# Side-chain chemistry at an antibody interface with KhpA

KhpA, a bacterial RNA-binding protein, posed a problem of mixed chemistry. The site considered here spanned helices, strands and loops, with small and nonpolar residues lying close to acidic and basic ones. A binder on such a surface must cover the nonpolar parts while compensating any charged group that it takes out of water.

Target sequence: MRYFLELVLQRLIRHPDDVDLRQIEETGHTTFQISVHPEDIGRVIGRNGKTINAIRGVLNAAGSRSDTRVTVQLFENSAA

Starting antibody Fv: VH: QVQLQESGAGLVKPSETLSLTCGVAGGSISDHDWSWIRQPPGKGLEWIGEINIFGVTYYNPSLKSRVTISVDTSKSQFSLKLSSVTAADTAVYYCARLNQGLEANIGLDYWGQGTLVTVSS VL: DIQMTQSPSILSASVGDRVTITCRASQSIKRFLAWYQQKPGKAPTLVIYDASTLQSGVPSRFSGTESGTEFTLTISSLQPDDFATYYCQQLHSAHLTFGQGTKLEIK

Structure prediction before any mutation:
Amino acid sequence: MRYFLELVLQRLIRHPDDVDLRQIEETGHTTFQISVHPEDIGRVIGRNGKTINAIRGVLNAAGSRSDTRVTVQLFENSAA
Amino acid sequence: QVQLQESGAGLVKPSETLSLTCGVAGGSISDHDWSWIRQPPGKGLEWIGEINIFGVTYYNPSLKSRVTISVDTSKSQFSLKLSSVTAADTAVYYCARLNQGLEANIGLDYWGQGTLVTVSS
Amino acid sequence: DIQMTQSPSILSASVGDRVTITCRASQSIKRFLAWYQQKPGKAPTLVIYDASTLQSGVPSRFSGTESGTEFTLTISSLQPDDFATYYCQQLHSAHLTFGQGTKLEIK
């Protein structure tokens, strides 16, 4: 799951040095928290949220095999 | 504004298959996850399952062997089939949108009005 | 599966009262908790998500809080429109579960 997400982000973003990807594992739940440069947020979300929802769909396909729900959250570093 | 409407037979014979369809209007069916919920008369809510934009499903373990949820994006519809029904499956059935926000899970933010399905001989 | 236990099952109150409904999870669900309002013969409506965030169009008299595995829905000054049954739902596990409901009745 993490490797897939890293590959997708590498292809979407223009500011790779500003990427912060955190993974939180819990019983039955995996959370990915993603921070990217403000100029990259729109590329990760996509038109009408299609890109972020596609990412969520693929990650949940992997998680569903082990009854694990996957949450993907965008967050901003620092006070913005 | 998203609108959801359940449709299907309101009376189903025991041992047969309950089949419902939810029409989705005012939004794109391919942009969200979709859920079925039921409520026996005078009782609480029970989550049946959900389907995402890639056809990945999660089902309530107590129903999993009998439940199929599917989506038809060309018709803007998603469906519920529940096989081998008994009187215990009598309930109001709701379809709903399961929304995931950018920073948090939102939940079931749009619901159909519900349709009563009675299992009786 | 994660059990959600609501209390009380029935709450009697008057217009203007401050009321609190509690939902307890059987294990940690972080902030993945929603509150729904349901009136007789109607579909539920989303009130609170992410434990404490008001859904659009919900009056500011509604609020949600979290402490560990205990979640509360508070109505600061009860209005006639608020008499309904309230459900919590966890969205943390693959199998979403509702609490059993709290019926808020007029005293």

Binder residues carry the prefix H: for the heavy chain or L: for the light chain, and target residues have no prefix. Numbering runs sequentially along each chain and follows no antibody scheme. Each mutant was built on the best design so far, called the template. All structures and binding changes came from computational prediction, not measurement.

## 1. H:G101Q

The H:G101Q change seemed to hurt predicted binding, and it was dropped. Glutamine added a polar side chain to CDR-H3 where glycine had allowed unusual backbone freedom. Neither template nor mutant could be placed reliably on the target, so no contact explained the loss.

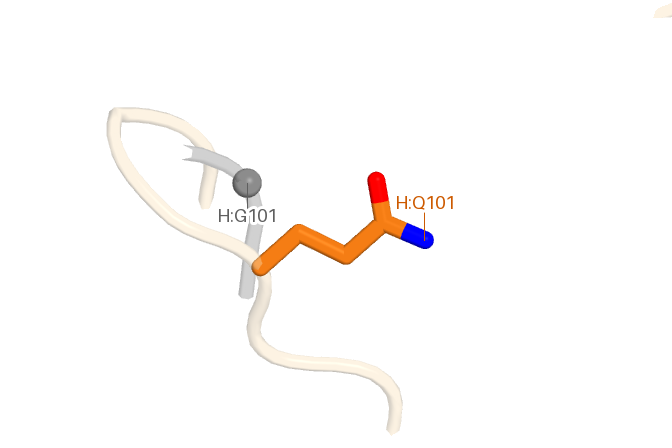
Close-up of H:G101Q, with the old side chain gray and the new one orange; target residues, blue in these views, were too distant to draw here. Each close-up shows one of several predicted models, with close polar atoms joined by dashes; the text follows the consensus of the predictions, so the two can differ.

## 2. L:K30H

What L:K30H produced was weaker predicted binding. A long, positively charged side chain in CDR-L1 became a shorter, mostly neutral ring. The binding geometry was uncertain before and after, leaving the cause open, and the template kept its lysine.

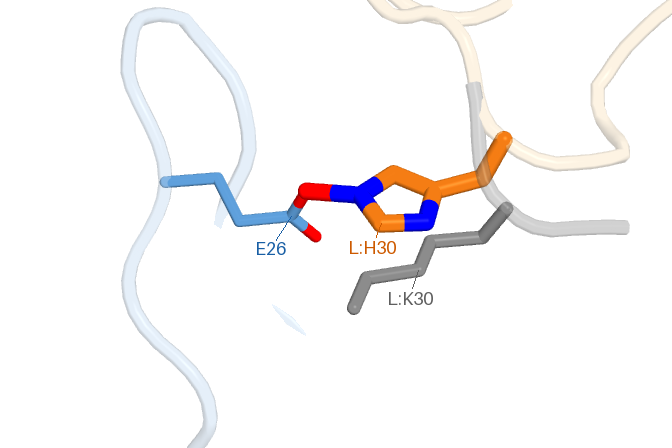
L:K30H with target residue Glu26.

## 3. L:L96Q

When the binder took on L:L96Q, its modelled engagement with the target was impaired. Glutamine put a polar amide in place of a hydrophobic branch in CDR-L3. Nonpolar character may have mattered there, but no dependable complex supported that inference. Leucine was retained.

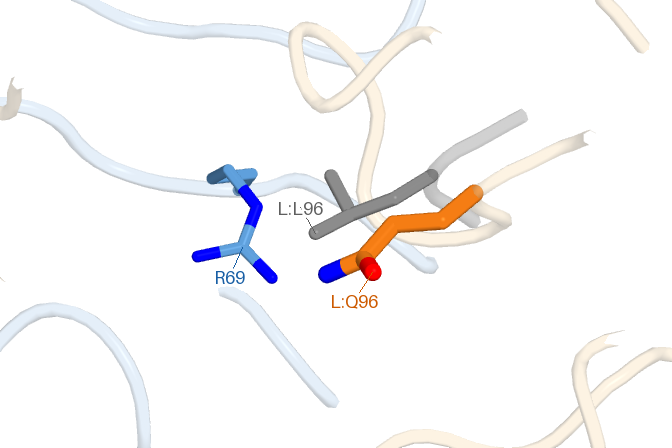
L:L96Q with target residue Arg69.

## 4. L:L91Y

With L:L91Y, predicted binding was essentially unaffected. The larger, aromatic side chain in CDR-L3 left the antibody's placement as uncertain as before, and the starting design remained the template.

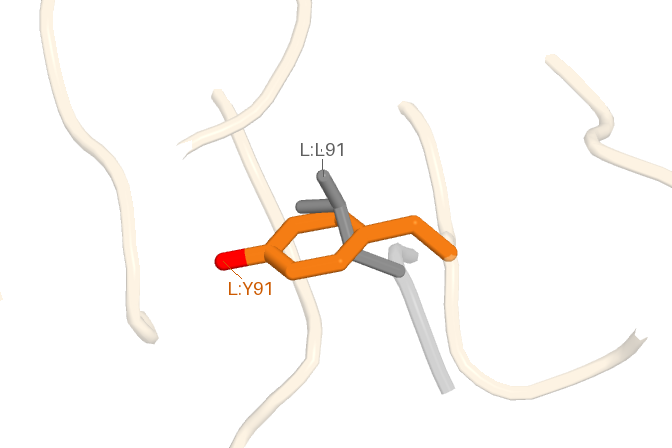
L:L91Y, with no target residue near enough to draw.

## 5. H:G101E

The mutant carrying H:G101E underperformed the template in predicted binding and was set aside. Again, neither complex had a settled geometry. Since neutral glutamine and charged glutamate both fared poorly, this CDR-H3 position plausibly needed glycine's small size or flexibility.

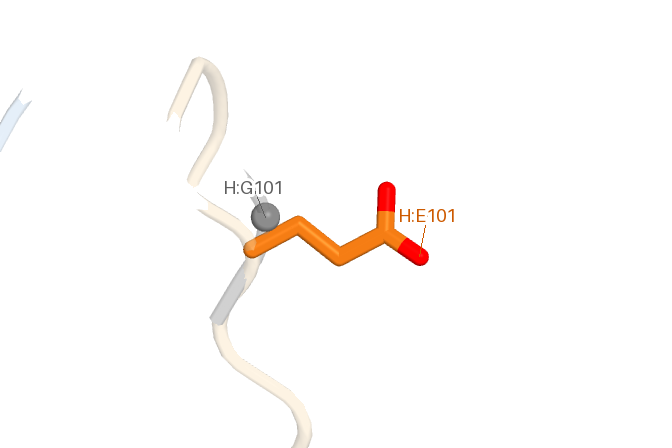
H:G101E, with no target residue within drawing range.

## 6. L:A94T

What L:A94T did to predicted binding was strengthen it greatly. With alanine at this CDR-L3 position, the antibody had lacked a well-defined place on the target. The mutant had one, in which L:Thr94 hydrogen-bonded to Asp67 and rested against Asp67, Thr68 and Arg69.

Threonine offers a hydroxyl for hydrogen bonding and a methyl group for close packing. That combination probably suited this polar stretch, where a target loop ran into a strand. The mutant became the template.

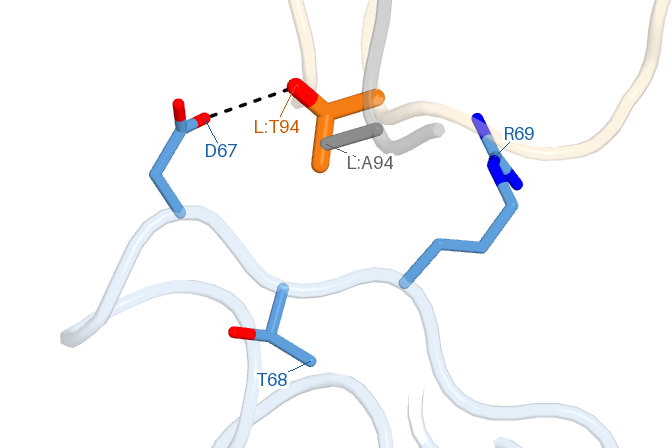
L:A94T with target residues Asp67, Thr68 and Arg69.

## 7. H:Y58I

The H:Y58I change seemed to do little to predicted binding. In CDR-H2, H:Tyr58 had hydrogen-bonded to Asn60 and to the backbones of Asn60 and Thr68, while lying against Ser64 and Arg69. Isoleucine kept only the Ser64 contact, and elsewhere the L:Thr94 backbone gained a hydrogen bond to Arg69.

Either the new bond offset the losses or tyrosine's bonds had been worth little, as often happens when water can satisfy the same groups. Tyrosine stayed.

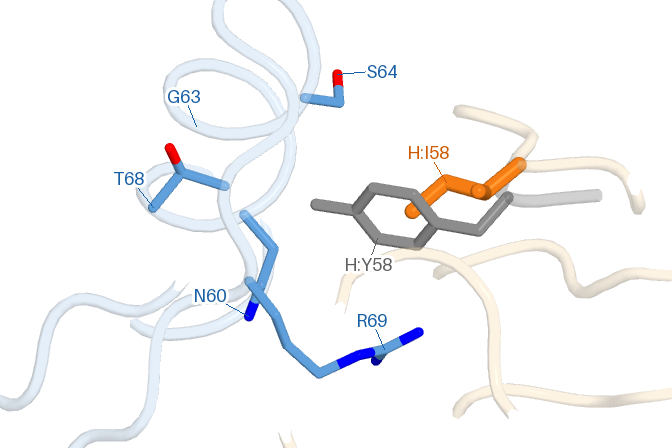
H:Y58I with target residues Asn60, Gly63, Ser64, Thr68 and Arg69.

## 8. H:F54D and L:L96V

Together, H:F54D and L:L96V produced much weaker predicted binding. H:Phe54 in CDR-H2 had covered Ala54, Gly57 and Val58 on a target helix, and L:Leu96 in CDR-L3 had leaned on Arg69. The mutant could no longer be positioned reliably.

Small helical residues leave room for a flat ring, whereas aspartate would have to shed water there without a charged partner. That was a plausible cause, but the shorter valine could also have contributed. Neither substitution was kept.

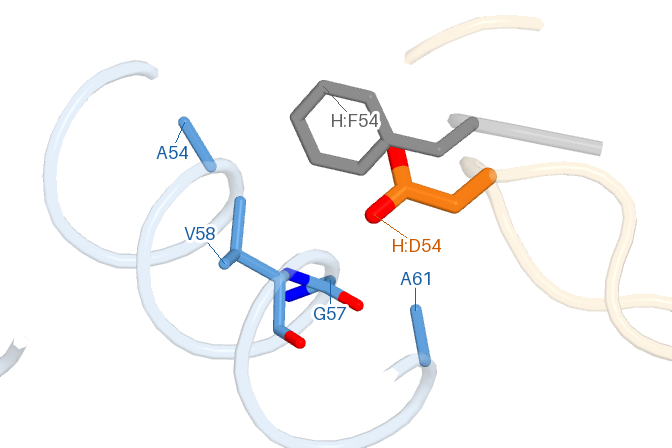
H:F54D with target residues Ala54, Gly57, Val58 and Ala61.

## 9. L:H92D

When the binder took on L:H92D, its predicted engagement was severely impaired. L:His92 in CDR-L3 had packed against His29 and hydrogen-bonded to it through its own backbone. With aspartate, no trustworthy complex emerged. Losing the ring and placing a negative charge near Glu26 may both have been costly. Histidine was retained.

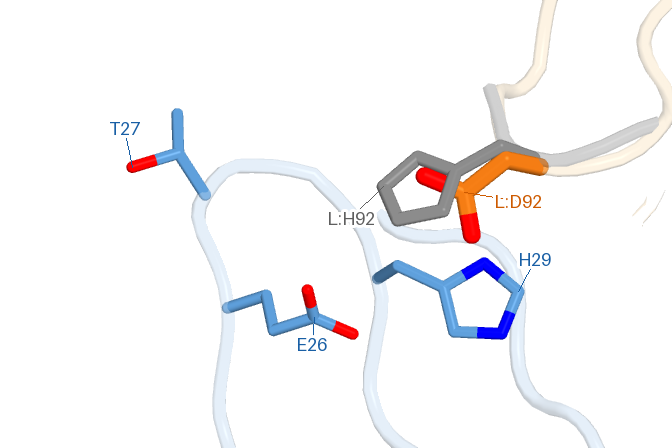
L:H92D laid onto the earlier design's pose, with target residues Glu26, Thr27 and His29.

## 10. H:S28Q and L:H92Y

With H:S28Q and L:H92Y, computed binding was about the same. In CDR-H1, H:Ser28 had made no consistent contact, and glutamine only grazed Lys50. L:Tyr92 preserved the packing and backbone hydrogen bond with His29 and added a hydrogen bond to Glu26, while L:Lys30 lost its packing against that glutamate.

Tyrosine, another ring with a polar group, apparently could stand in for histidine, though it was not tested alone. The template was unchanged.

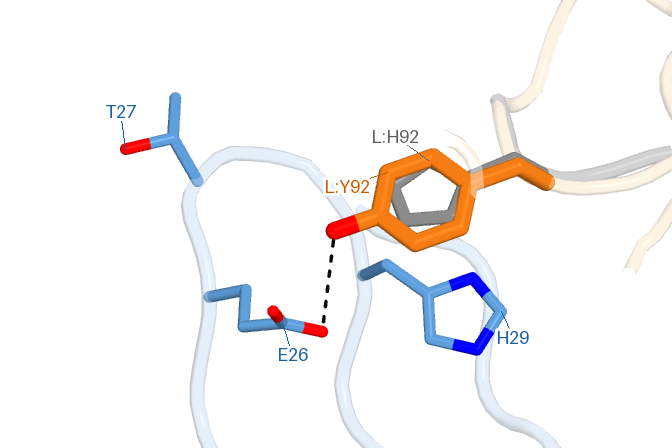
L:H92Y with target residues Glu26, Thr27 and His29.

## 11. H:N52L

The mutant carrying H:N52L outperformed the template in predicted binding. H:Asn52 had only brushed Gly57 and Asn60, whereas leucine settled against Asn60. Its CDR-H2 neighbours also gained packing, H:Ile53 against Asn53 and Gly57, and H:Val56 against Ser64. In exchange, H:Tyr58 lost its hydrogen bonds to Asn60, and L:Leu96 its packing against Arg69.

Leucine resembles asparagine in shape but is nonpolar. It probably let the loop fit the helix more snugly, outweighing those losses. This mutant became the template.

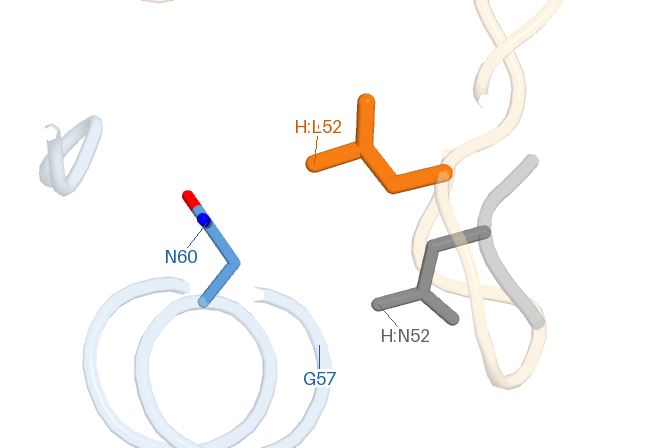
H:N52L with target residues Gly57 and Asn60.

## 12. H:Q100E

What H:Q100E did to predicted binding was weaken it sharply. H:Gln100 in CDR-H3 had lain against Arg56. Glutamate kept that contact and added a salt bridge to the same arginine, while H:Ile53 lost its packing against Gly57.

These contacts did not readily explain so large a loss. Possibly, removing water from the carboxylate cost more than the salt bridge repaid. Glutamine stayed.

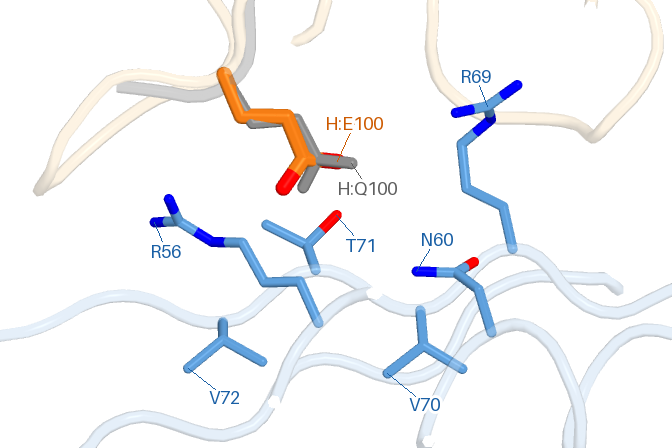
H:Q100E with target residues including Arg56, Asn60, Arg69 and Thr71.

## 13. L:H92N

The L:H92N change seemed to hurt predicted binding badly, and it was rejected. In the current template, L:His92 hydrogen-bonded to Glu26 and packed against both Glu26 and His29. Asparagine preserved only the position's backbone hydrogen bond to His29.

Because asparagine is neutral, charge repulsion could not account for both poor results at this position. The likelier common need was a ring able to span these target residues, which histidine and tyrosine both supplied.

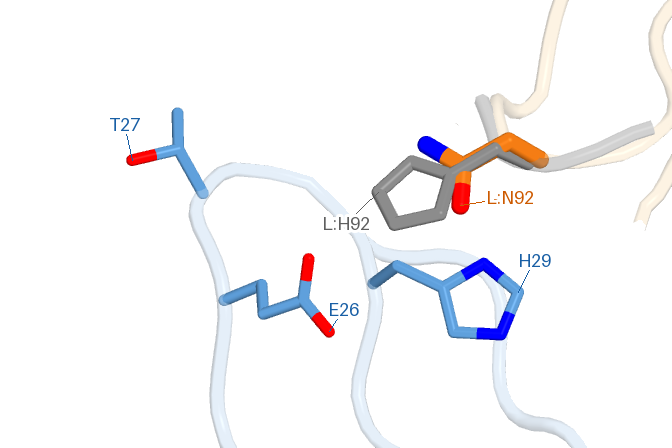
L:H92N with target residues Glu26, Thr27 and His29.

## 14. H:L98E

What H:L98E produced was far weaker predicted binding. H:Leu98 in CDR-H3 had made only glancing contact with Arg69. Glutamate might in principle have paired with that arginine, but the mutant had no reliable binding geometry. Leucine may have supported the loop's shape, a role that target contacts would not reveal. It was retained.

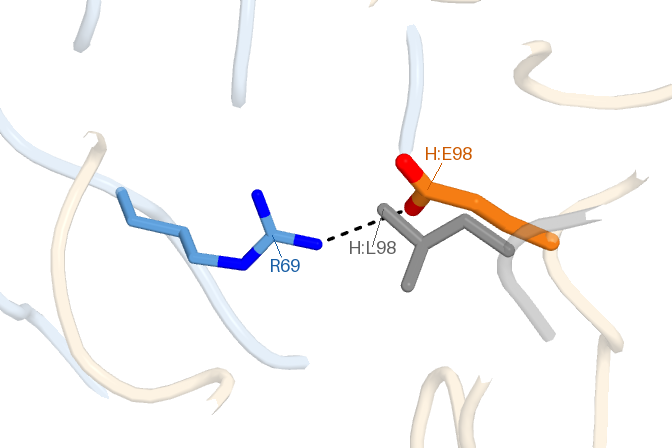
H:L98E with target residue Arg69.

## 15. H:N105L and L:K30S

When the binder took on H:N105L and L:K30S, its predicted engagement was enhanced. In CDR-H3, H:Leu105 skimmed Thr71 just as asparagine had. In CDR-L1, L:Lys30 had packed against Glu26 and formed a salt bridge with it, whereas serine scarcely reached it.

The contacts did not explain the gain, and neither substitution could be credited alone. The salt bridge was evidently dispensable in this combination, and both changes entered the template.

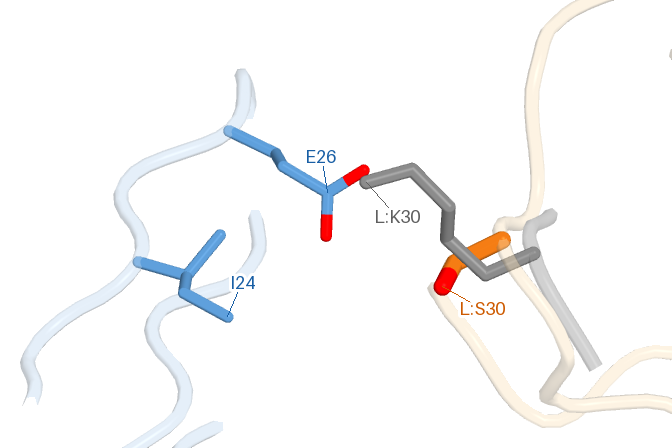
L:K30S with target residues Ile24 and Glu26.

## 16. H:L102F and L:L91D

With H:L102F and L:L91D, predicted binding suffered greatly. H:Leu102 in CDR-H3 had packed against Ile45 and made a backbone-to-backbone hydrogen bond with Leu74. Phenylalanine kept both and also reached the target's Ile52. L:Asp91 in CDR-L3, like the leucine before it, made only marginal contact with His29 and Arg69. Elsewhere, H:Val56 lost its packing against Ser64.

The bulkier ring may have shifted the fit, or aspartate may have introduced a poorly compensated charge. The pair could not separate these explanations, and both substitutions were dropped.

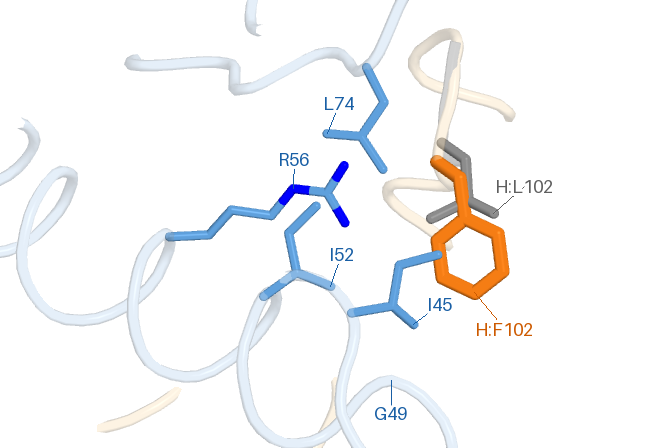
H:L102F with target residues Ile45, Gly49, Ile52, Arg56 and Leu74.

## 17. H:Y58N

The mutant carrying H:Y58N roughly matched the template in predicted binding. By now H:Tyr58 packed only against Ser64. Asparagine gave up that contact and just brushed Arg69, and H:Val56 also lost its packing against Ser64. Together with the isoleucine result, this suggested a tolerant position. The template kept tyrosine.

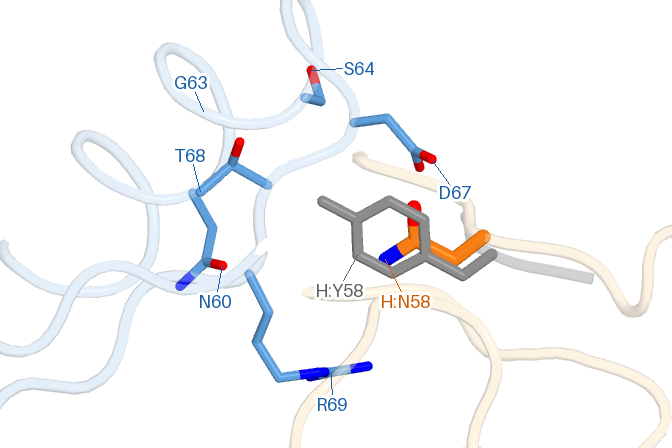
H:Y58N with target residues including Asn60, Ser64 and Arg69.

## The resulting design

The best design was mutant 15, carrying L:A94T, H:N52L, H:N105L and L:K30S. It was predicted to bind far better than the starting antibody, with a confidently modelled interface.

Final sequence: VH: QVQLQESGAGLVKPSETLSLTCGVAGGSISDHDWSWIRQPPGKGLEWIGEILIFGVTYYNPSLKSRVTISVDTSKSQFSLKLSSVTAADTAVYYCARLNQGLEALIGLDYWGQGTLVTVSS VL: DIQMTQSPSILSASVGDRVTITCRASQSISRFLAWYQQKPGKAPTLVIYDASTLQSGVPSRFSGTESGTEFTLTISSLQPDDFATYYCQQLHSTHLTFGQGTKLEIK

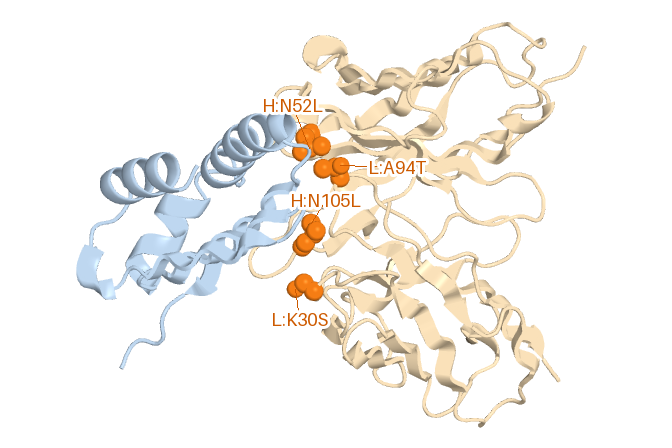
The whole final complex, with the target pale blue, the binder pale orange and the side chains that differ from the start as orange spheres.

## What KhpA wanted from a binder

Along the target's helical face, from Asn53 to Ser64, the predictions favored a nonpolar CDR-H2 surface made of H:Leu52, H:Ile53, H:Phe54 and H:Val56. Nearby H:Tyr58 was replaceable. In CDR-L3 they favored a small hydroxyl-bearing residue, L:Thr94, beside Asp67, and a polar ring such as L:His92 against Glu26 and His29. L:Phe32 added packing against His29 and Thr71, and the L:Ser93 backbone bonded to Arg69.

In CDR-H3 they favored neutral H:Gln100 and compact H:Gly101 at Arg56, with H:Leu102 meeting Ile45 and the Leu74 backbone, and H:Glu103 lying against Phe75.

The final model included salt bridges from H:Asp31 to Lys50 and from H:Glu50 to Arg69, yet every mutant with a new acidic residue fared worse, some alongside a second substitution. The predictions therefore argued against adding carboxylates merely because basic residues lay nearby, against enlarging H:Gly101, and against trading the ring of L:His92 for a short polar group. They favored close nonpolar packing on the helix, with well-fitted hydrogen bonds along the neighbouring loop and strands.